# Designing a helical minibinder for a Flammeovirga DUF6046 protein

A phenylalanine in a loop near the target's N terminus stands out at this site, because side chains from separate binder helices gather around it. The target is a DUF6046 domain-containing protein from an unclassified Flammeovirga, and the binder has 63 residues in three helices. Every structure and binding effect described here is predicted by computation, not measured.

Target sequence: MKYNFNQHNAQSTATTQSIKQVAKKASQLQKIEVFTEELVDNLVFEASDGSERFEFVETPLIDPRRKKHFITTPINSGKHEVVELVNMKSWEIAFKGLFVDSEKHHYPQAMVRSLTAFFEKHKTVKAYHQRLSVLGISEIFLYDLSFTSVLGNNDSQQYALLARSIQSPEITLLEA

Starting binder sequence: GAEELIALARRMLEEGASTEDLRAVAALLYAYARRAGDEEERNELEYVLFFVLHVLRERRRQQ

Here is the predicted structure of the unmutated complex.
């Protein structure tokens, strides 16, 4: 399928050599298979009370990140410090993707409204995806939804959805 | 740089580049997006990346 990014003076004089150069560099990066695996596996959210499900038609990129929380205490008039690990912070997860209505070729209004309504209605959800389950992530708190405009295409909508993992103190002990 | 990669990827989408070439450019777009210094650059890189992934998904369904 070809896609038209018309109305931009972004037309490139890119040559066959430029394309071959891209292919050469990309062959060194490995793990293009990661993208294909994510393309196949569906992401599903389920409201914590089971009342509603949201299935992503096209799985977004899922970027989990985790930090430690620690306290630094100065001693000896500030000449030394003791570092104490308090605990592990929750996972921060970014779901980034694009809504495209391939059949109608117009703004994907229904998809945008559906995600927005789900986000506004539900604070915590169960999230089902193999990449999340490998990290022990099953329940998440959705806290930020944004839509980004990119010049030159009215048939699609880029989005970012931010979440944190939810852990109960008992779950950590049982899973060890 | 990033501006040249974005222009190339957009042209590849418009011209219907091969699946192998689109996979290659997707990997580069991903790498550049993770290293992007500002949000606008990252958003544009990611937009084009997601479009390339959308096209790859459509082609897979047709196999």
């Amino acid at each position: 399928m070809k896609y038209n990014f018309n109305q931009h003076n972004a037309q490139s004089t890119a040559t066959t050599q430029s394309i071959k150069q891209v292919a050469k560099k990309a062959s060194q990066l490995q793990k293009i298979e990661v993208f294909t695996e994510e393309l196949v596996d569906n992401l599903v959210f389920e409201a914590s009370d089971g009342s509603e499900r949201f299935e992503f038609v096209e799985t977004p990129l899922i970027d989990p990140r985790r930090k430690k929380h620690f306290i630094t205490t100065p001693i000896n008039s500030g000449k030394h410090e003791v570092v104490e690990l308090v605990n592990m912070k929750s996972w921060e997860i970014a779901f980034k993707g694009l809504f495209v209505d391939s059949e109608k070729h117009h703004y994907p209004q229904a998809m945008v409204r559906s995600l927005t309504a789900f986000f506004e209605k539900h604070k915590t959800v169960k999230a089902y995806h193999q990449r999340l389950s490998v990290l022990g992530i099953s329940e998440i708190f959705l806290y930020d939804l944004s839509f980004t405009s990119v010049l030159g295409n009215n048939d699609s909508q880029q989005y970012a959805l931010l979440a944190r993992s939810i852990q109960s103190p008992e779950i950590t002990l049982l899973e060890a | 740089g990033a501006e040249e990669l974005i222009a190339l990827a957009r042209r590849m989408l418009e011209e219907g580049a091969s699946t192998e070439d689109l996979r290659a450019v997707a990997a580069l777009l991903y790498a550049y997006a993770r290293r992007a210094g500002d949000e606008e650059e990252r958003n544009e890189l990611e937009y084009v990346l997601f479009f390339v992934l959308h096209v790859l998904r459509e082609r897979r369904r047709q196999q």

Binder helices 1 and 3 share that phenylalanine, target Phe5. Helix 3 also crosses the target strands bearing Leu61, Lys96 and Leu98, while helix 2 meets the target's helices. Mutations always refer to the binder. Each mutant is compared with the parent sequence, the best design so far, which changes only when a mutant ranks higher.

## Helix 3 and the flanking contacts

The Glu46Asp/Glu58Phe mutant ranks lower than the parent sequence. Asp46 keeps the salt bridge to target Lys96. Phe58 escapes the like charge of the target's own Glu58 and reaches target Phe5, but gives up a hydrogen bond to target Ser102. The binder shifts, and its Arg10 and Leu13 leave Phe5, which may outweigh the new contact.

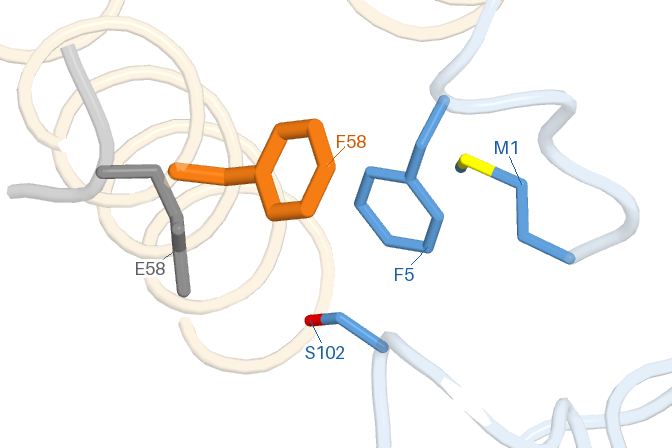
Glu58Phe is shown with the old side chain in gray, the new one in orange, and target Met1, Phe5 and Ser102 in blue. The close-ups each come from a single predicted structure, whose polar contacts are dashed; the text counts only contacts that most of the models share.

Glu15Lys/Ala27Leu/Arg42Gln is predicted to be tolerated. Lys15 on helix 1 meets target Ser12, Leu27 on helix 2 rests against target Phe35, and Gln42 removes a positive charge beside target Lys96. These plausible improvements bring no net gain and are not kept.

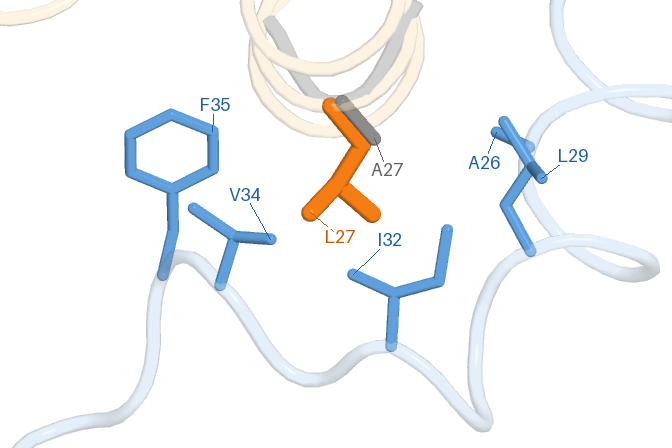
Ala27Leu is shown with target Leu29, Ile32 and Phe35.

With Glu46Leu/Phe50Tyr, the modelled interaction gets weaker. Leu46 loses the salt bridge and takes over target Leu61, Gly97 and Leu98, previously covered by binder Phe50. In the shifted pose, Tyr50 lies against target Glu58 and Val100. Either the lost charge pair or this displacement could be responsible.

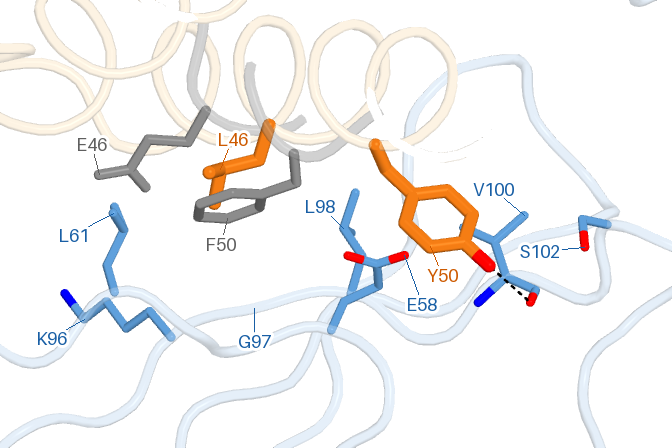
Phe50Tyr and Glu46Leu appear with target Glu58, Leu61, Lys96 and Leu98.

Ala31Arg leaves the ranking essentially unchanged. The helix 2 alanine has no consistent partner, whereas the longer arginine reaches target Leu29, apparently to little effect.

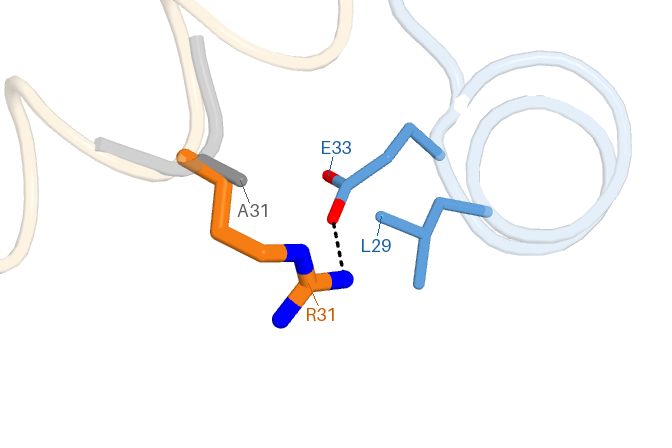
Ala31Arg is drawn beside target Leu29 and Glu33.

Leu13Val/Glu46Gln/His54Phe is predicted to be severely damaging. No reliable binding pose emerges, so only the parent's contacts offer clues. Valine shortens a side chain touching target Phe5, glutamine neutralizes the partner of target Lys96, and phenylalanine cannot reproduce the histidine's hydrogen bonds to target Glu58 and Ser102.

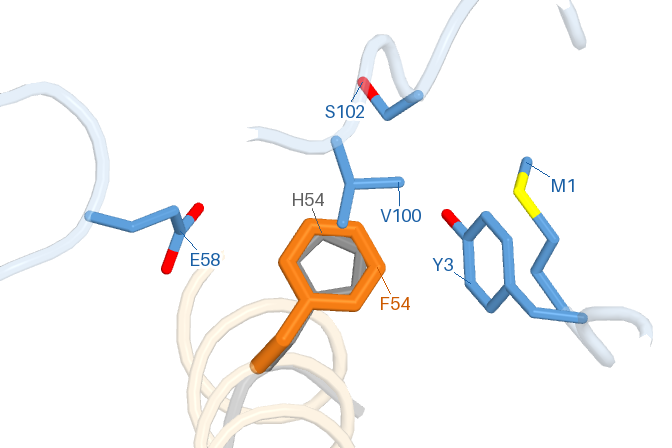
His54Phe appears with target Glu58, Val100 and Ser102.

The Leu13Val/Tyr47Phe/Phe50Trp mutant ranks far lower. Its placement on the target is uncertain. Position 47 loses the hydroxyl that bonded to target Asn153 and Ser156, and tryptophan may be too bulky for the strand surface around target Gly97, but neither effect is separable from that of Leu13Val.

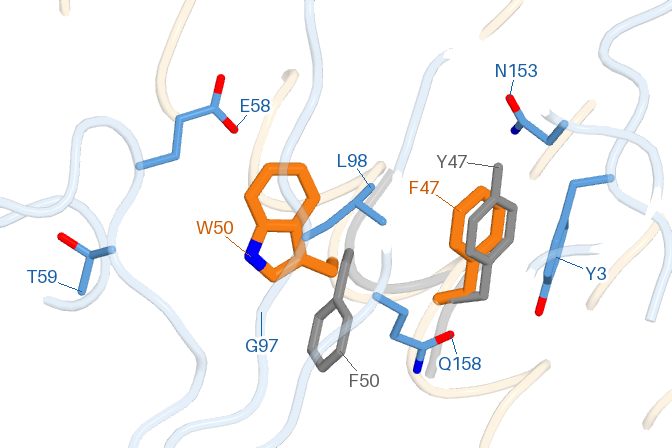
Phe50Trp and Tyr47Phe are shown with target Gly97, Leu98, Asn153 and Gln158.

Ala24Arg/Arg57Met weakens the modelled interaction. Arg24 on helix 2 makes fuller contact with target Ala23 than alanine did. Met57, late in helix 3, still touches target Leu39 and Glu58 but cannot form arginine's salt bridge with the latter, a likely cost.

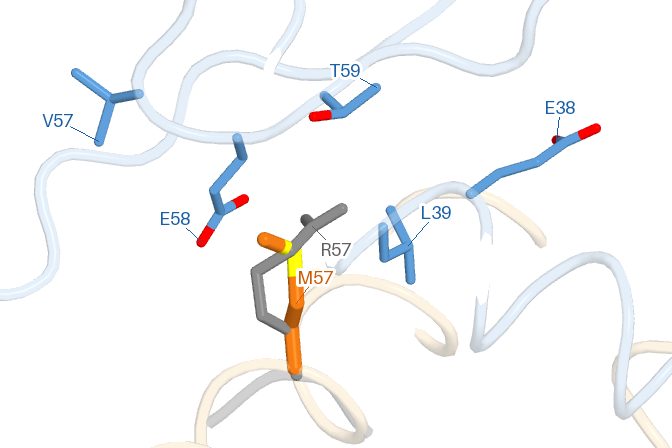
Arg57Met is drawn with target Leu39, Val57 and Glu58.

For Leu13His/Glu15Tyr/Glu46Lys, the modelled interaction gets much weaker. The complex has no dependable geometry. Lys46 would face target Lys96 with repulsion in place of attraction, although the helix 1 changes, including a more polar neighbor for target Phe5, may also contribute.

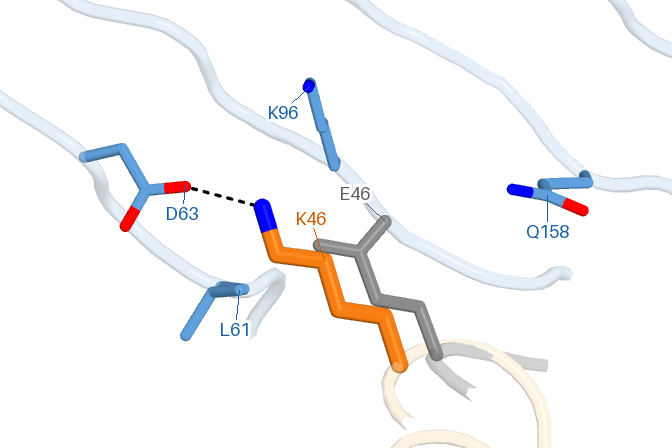
Glu46Lys appears with target Leu61, Asp63 and Lys96.

On its own, His54Met is predicted to be damaging. Methionine preserves packing against target Glu58 and Val100 but loses the hydrogen bonds to Glu58 and Ser102. The binder moves, drawing its Arg10, Leu13 and Phe51 away from target Phe5. The histidine's polar contacts therefore seem to help set the whole pose.

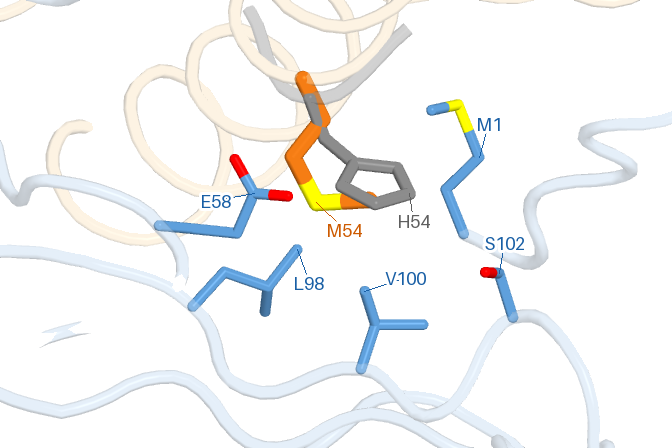
His54Met is shown with target Glu58, Val100 and Ser102.

## Helices 1 and 2 near target Phe5 and Phe35

Arg11Gly/Ala27Val ranks about level with the parent sequence. Glycine gives up arginine's packing and backbone hydrogen bond at target Ala14, while valine settles against target Ala26 and Phe35. The effects may cancel, or both may be small.

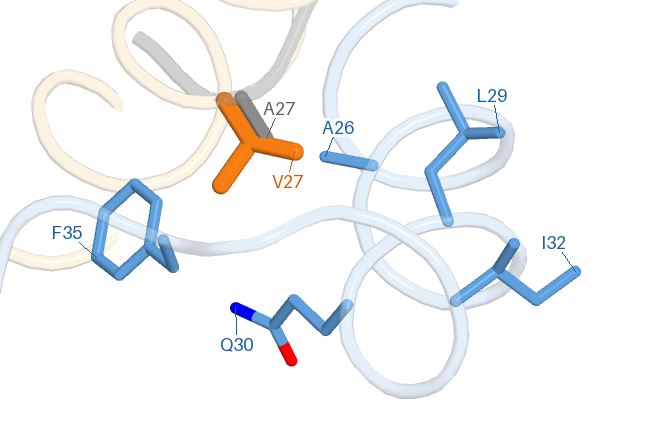
Ala27Val is drawn with target Ala26, Ile32 and Phe35.

Tyr30Trp/Leu53Tyr/His54Asn is predicted to be highly damaging. The binder cannot be placed with confidence. Its Tyr30 and Leu53 both touch target Phe35 in the parent, so larger rings could crowd that area, and asparagine may be too short to replace the hydrogen bonds of binder His54.

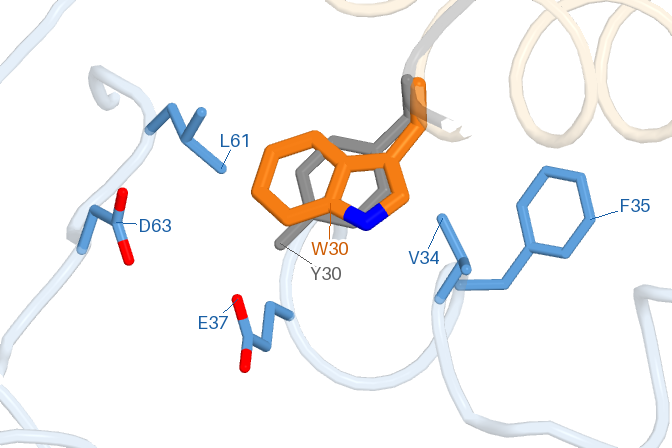
Tyr30Trp appears with target Phe35, Leu61 and Asp63.

Arg10Met ranks higher and becomes the parent sequence. Both side chains lie against target Phe5, and uncharged, flexible methionine may suit the nonpolar ring better. The contacts alone do not explain the gain, since hydrogen bonds from binder Tyr47 to target Asn153 and binder His54 to target Ser102 disappear.

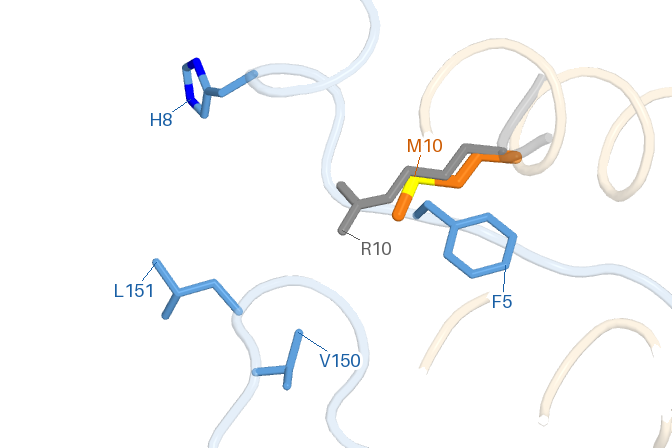
Arg10Met is shown with target Phe5, His8, Val150 and Leu151.

## The strand surface and neighboring loops

Ala27Asn/Phe50Leu/Leu53Arg is predicted to be advantageous, and all three mutations are carried forward. Asn27 engages target Ile32, which alanine only grazed. Leu50 retains target Leu61, Gly97 and Leu98 while releasing Lys96 and Gln158. Arg53 hydrogen-bonds to the backbone of target Thr59, whereas Leu53 has no regular partner in the Met10 parent.

As the pose adjusts, binder Glu46 and Leu49 reach target Leu61, and binder Arg57 bonds to the backbone of target Val57, although some packing on target Val22, Val40 and Thr148 is lost. Helix 3 may sit better on the strands, but no single mutation can be credited.

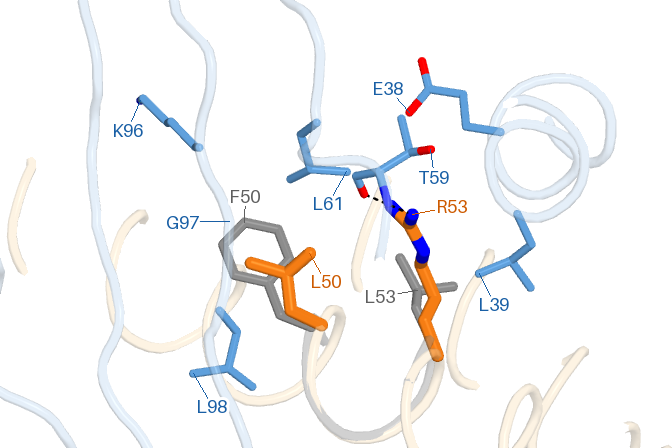
Phe50Leu and Leu53Arg are drawn with target Thr59, Leu61, Gly97 and Leu98.

The prediction for Leu8Ala/Tyr47Phe is that it is tolerated, and the parent sequence stays. In a shifted pose, position 8 trades target Ser18 and Val22 for Thr16 and Ile19. Phe47 loses the hydrogen bond to target Ser156 but keeps Leu98, Val150 and Leu151 and adds Phe5. The ring may matter more than its hydroxyl, though new contacts, including a salt bridge from binder Asp21 to target Lys24, could be compensating.

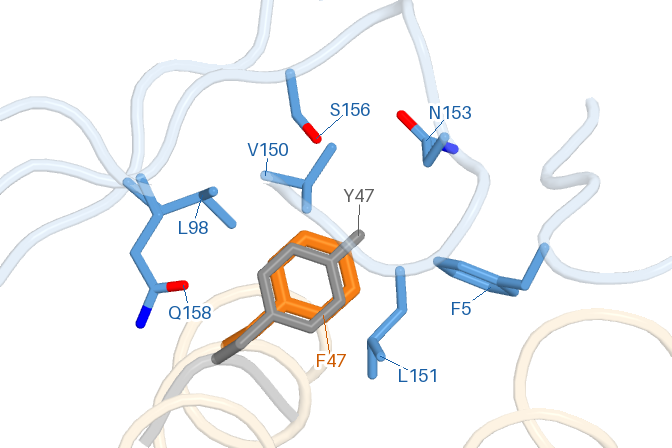
Tyr47Phe appears with target Phe5, Leu98, Val150 and Ser156.

Leu13Trp/Tyr30Phe/Phe51Val ranks lower. Trp13 extends from target Phe5 to Tyr3 and His8, and Phe30 stays on target Phe35. The small Val51 keeps Phe5 but no longer reaches target Leu98 or Ser156. The binder also shifts, losing a backbone hydrogen bond between its Asn43 and target Gln158. Underfilling position 51 is one plausible cause.

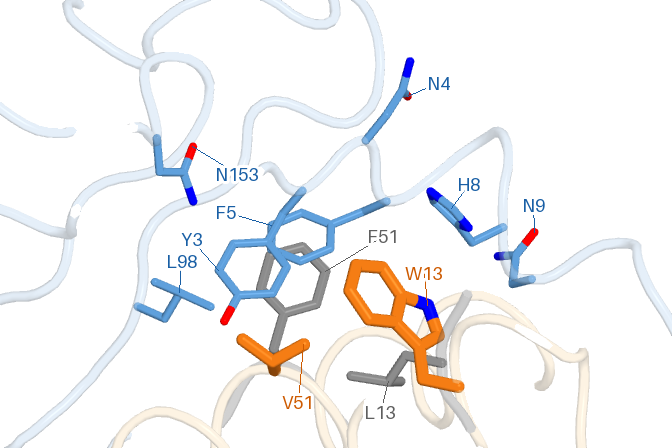
Phe51Val and Leu13Trp are shown with target Tyr3, Phe5, His8 and Leu98.

With Glu44Gln/Phe51Tyr, the modelled interaction gets stronger, and both mutations join the parent sequence. The pose changes, and position 44 moves from target Leu151 to Val150. Tyr51 retains target Phe5 and Leu98, adds Tyr3, Val100 and Asp155, and hydrogen-bonds to Asn153 and Asp155. Tyrosine appears well matched to a nonpolar patch with a polar rim, although Gln44 may share the credit.

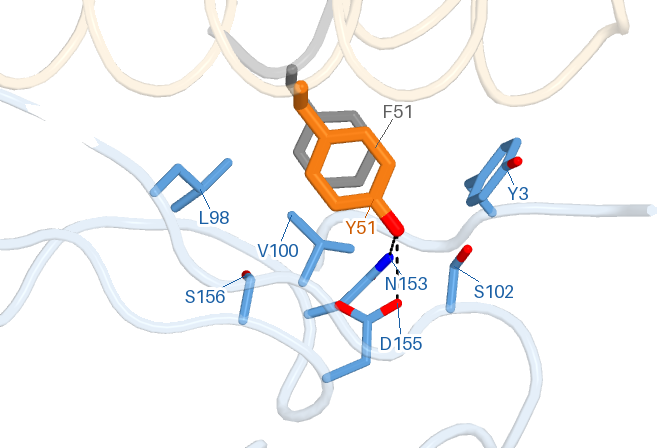
Phe51Tyr is drawn with target Tyr3, Leu98, Asn153 and Asp155.

Met10Ile/Tyr30Asp/Arg53Trp is predicted to be damaging. Ile10 still touches target Phe5, but the short, charged Asp30 abandons tyrosine's packing on target Ile32, Phe35 and Thr36. Trp53 only brushes Phe35 and loses the bond to the target Thr59 backbone, while binder Arg57 loses its bond to target Val57. Losses on both helices 2 and 3 probably contribute.

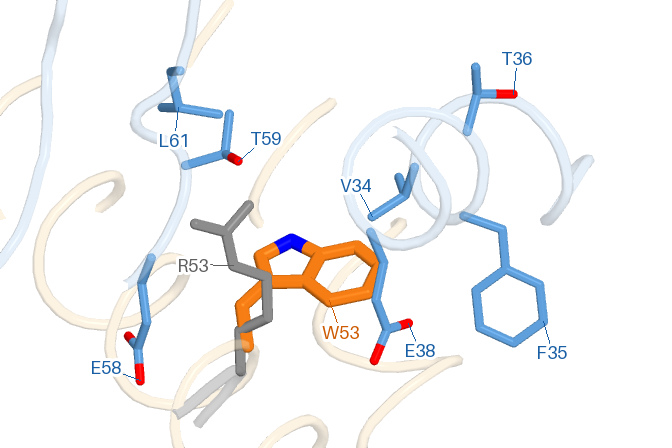
Arg53Trp appears with target Phe35, Thr59 and Leu61.

## The interface as a whole

The best design carries Arg10Met/Ala27Asn/Glu44Gln/Phe50Leu/Phe51Tyr/Leu53Arg. It ranks far higher than the starting binder, and its interface is predicted with confidence.

Final binder sequence: GAEELIALAMRMLEEGASTEDLRAVANLLYAYARRAGDEEERNQLEYVLLYVRHVLRERRRQQ

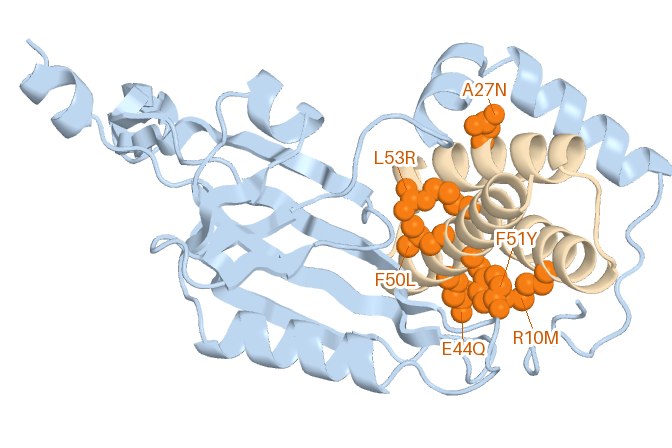
The final complex shows the target in pale blue and the binder in pale orange, with side chains that differ from the start as orange spheres.

The predictions favor a binder whose helix 3 covers target Leu98 and its neighbors with an aromatic ring at position 47, leucine at 50, and tyrosine at 51 reaching target Asn153 and Asp155. Polar binder residues frame this core: Glu46 pairs with target Lys96, His54 bonds to target Glu58 and Ser102, and Arg53 and Arg57 bond to the target backbone. On helix 1, the favored design places nonpolar Met10 and Leu13 against target Phe5. On helix 2, it sets Asn27 and the ring of Tyr30 against the target helix around Ile32.

The clearest thing to avoid is removing hydrogen bonding at binder position 54. Combined mutations also argue, less directly, against replacing Glu46, Arg53 or Arg57, placing larger rings at 50, shrinking 51, or putting a short acidic residue at 30. Simply adding peripheral contacts, as at position 31, brings little predicted benefit.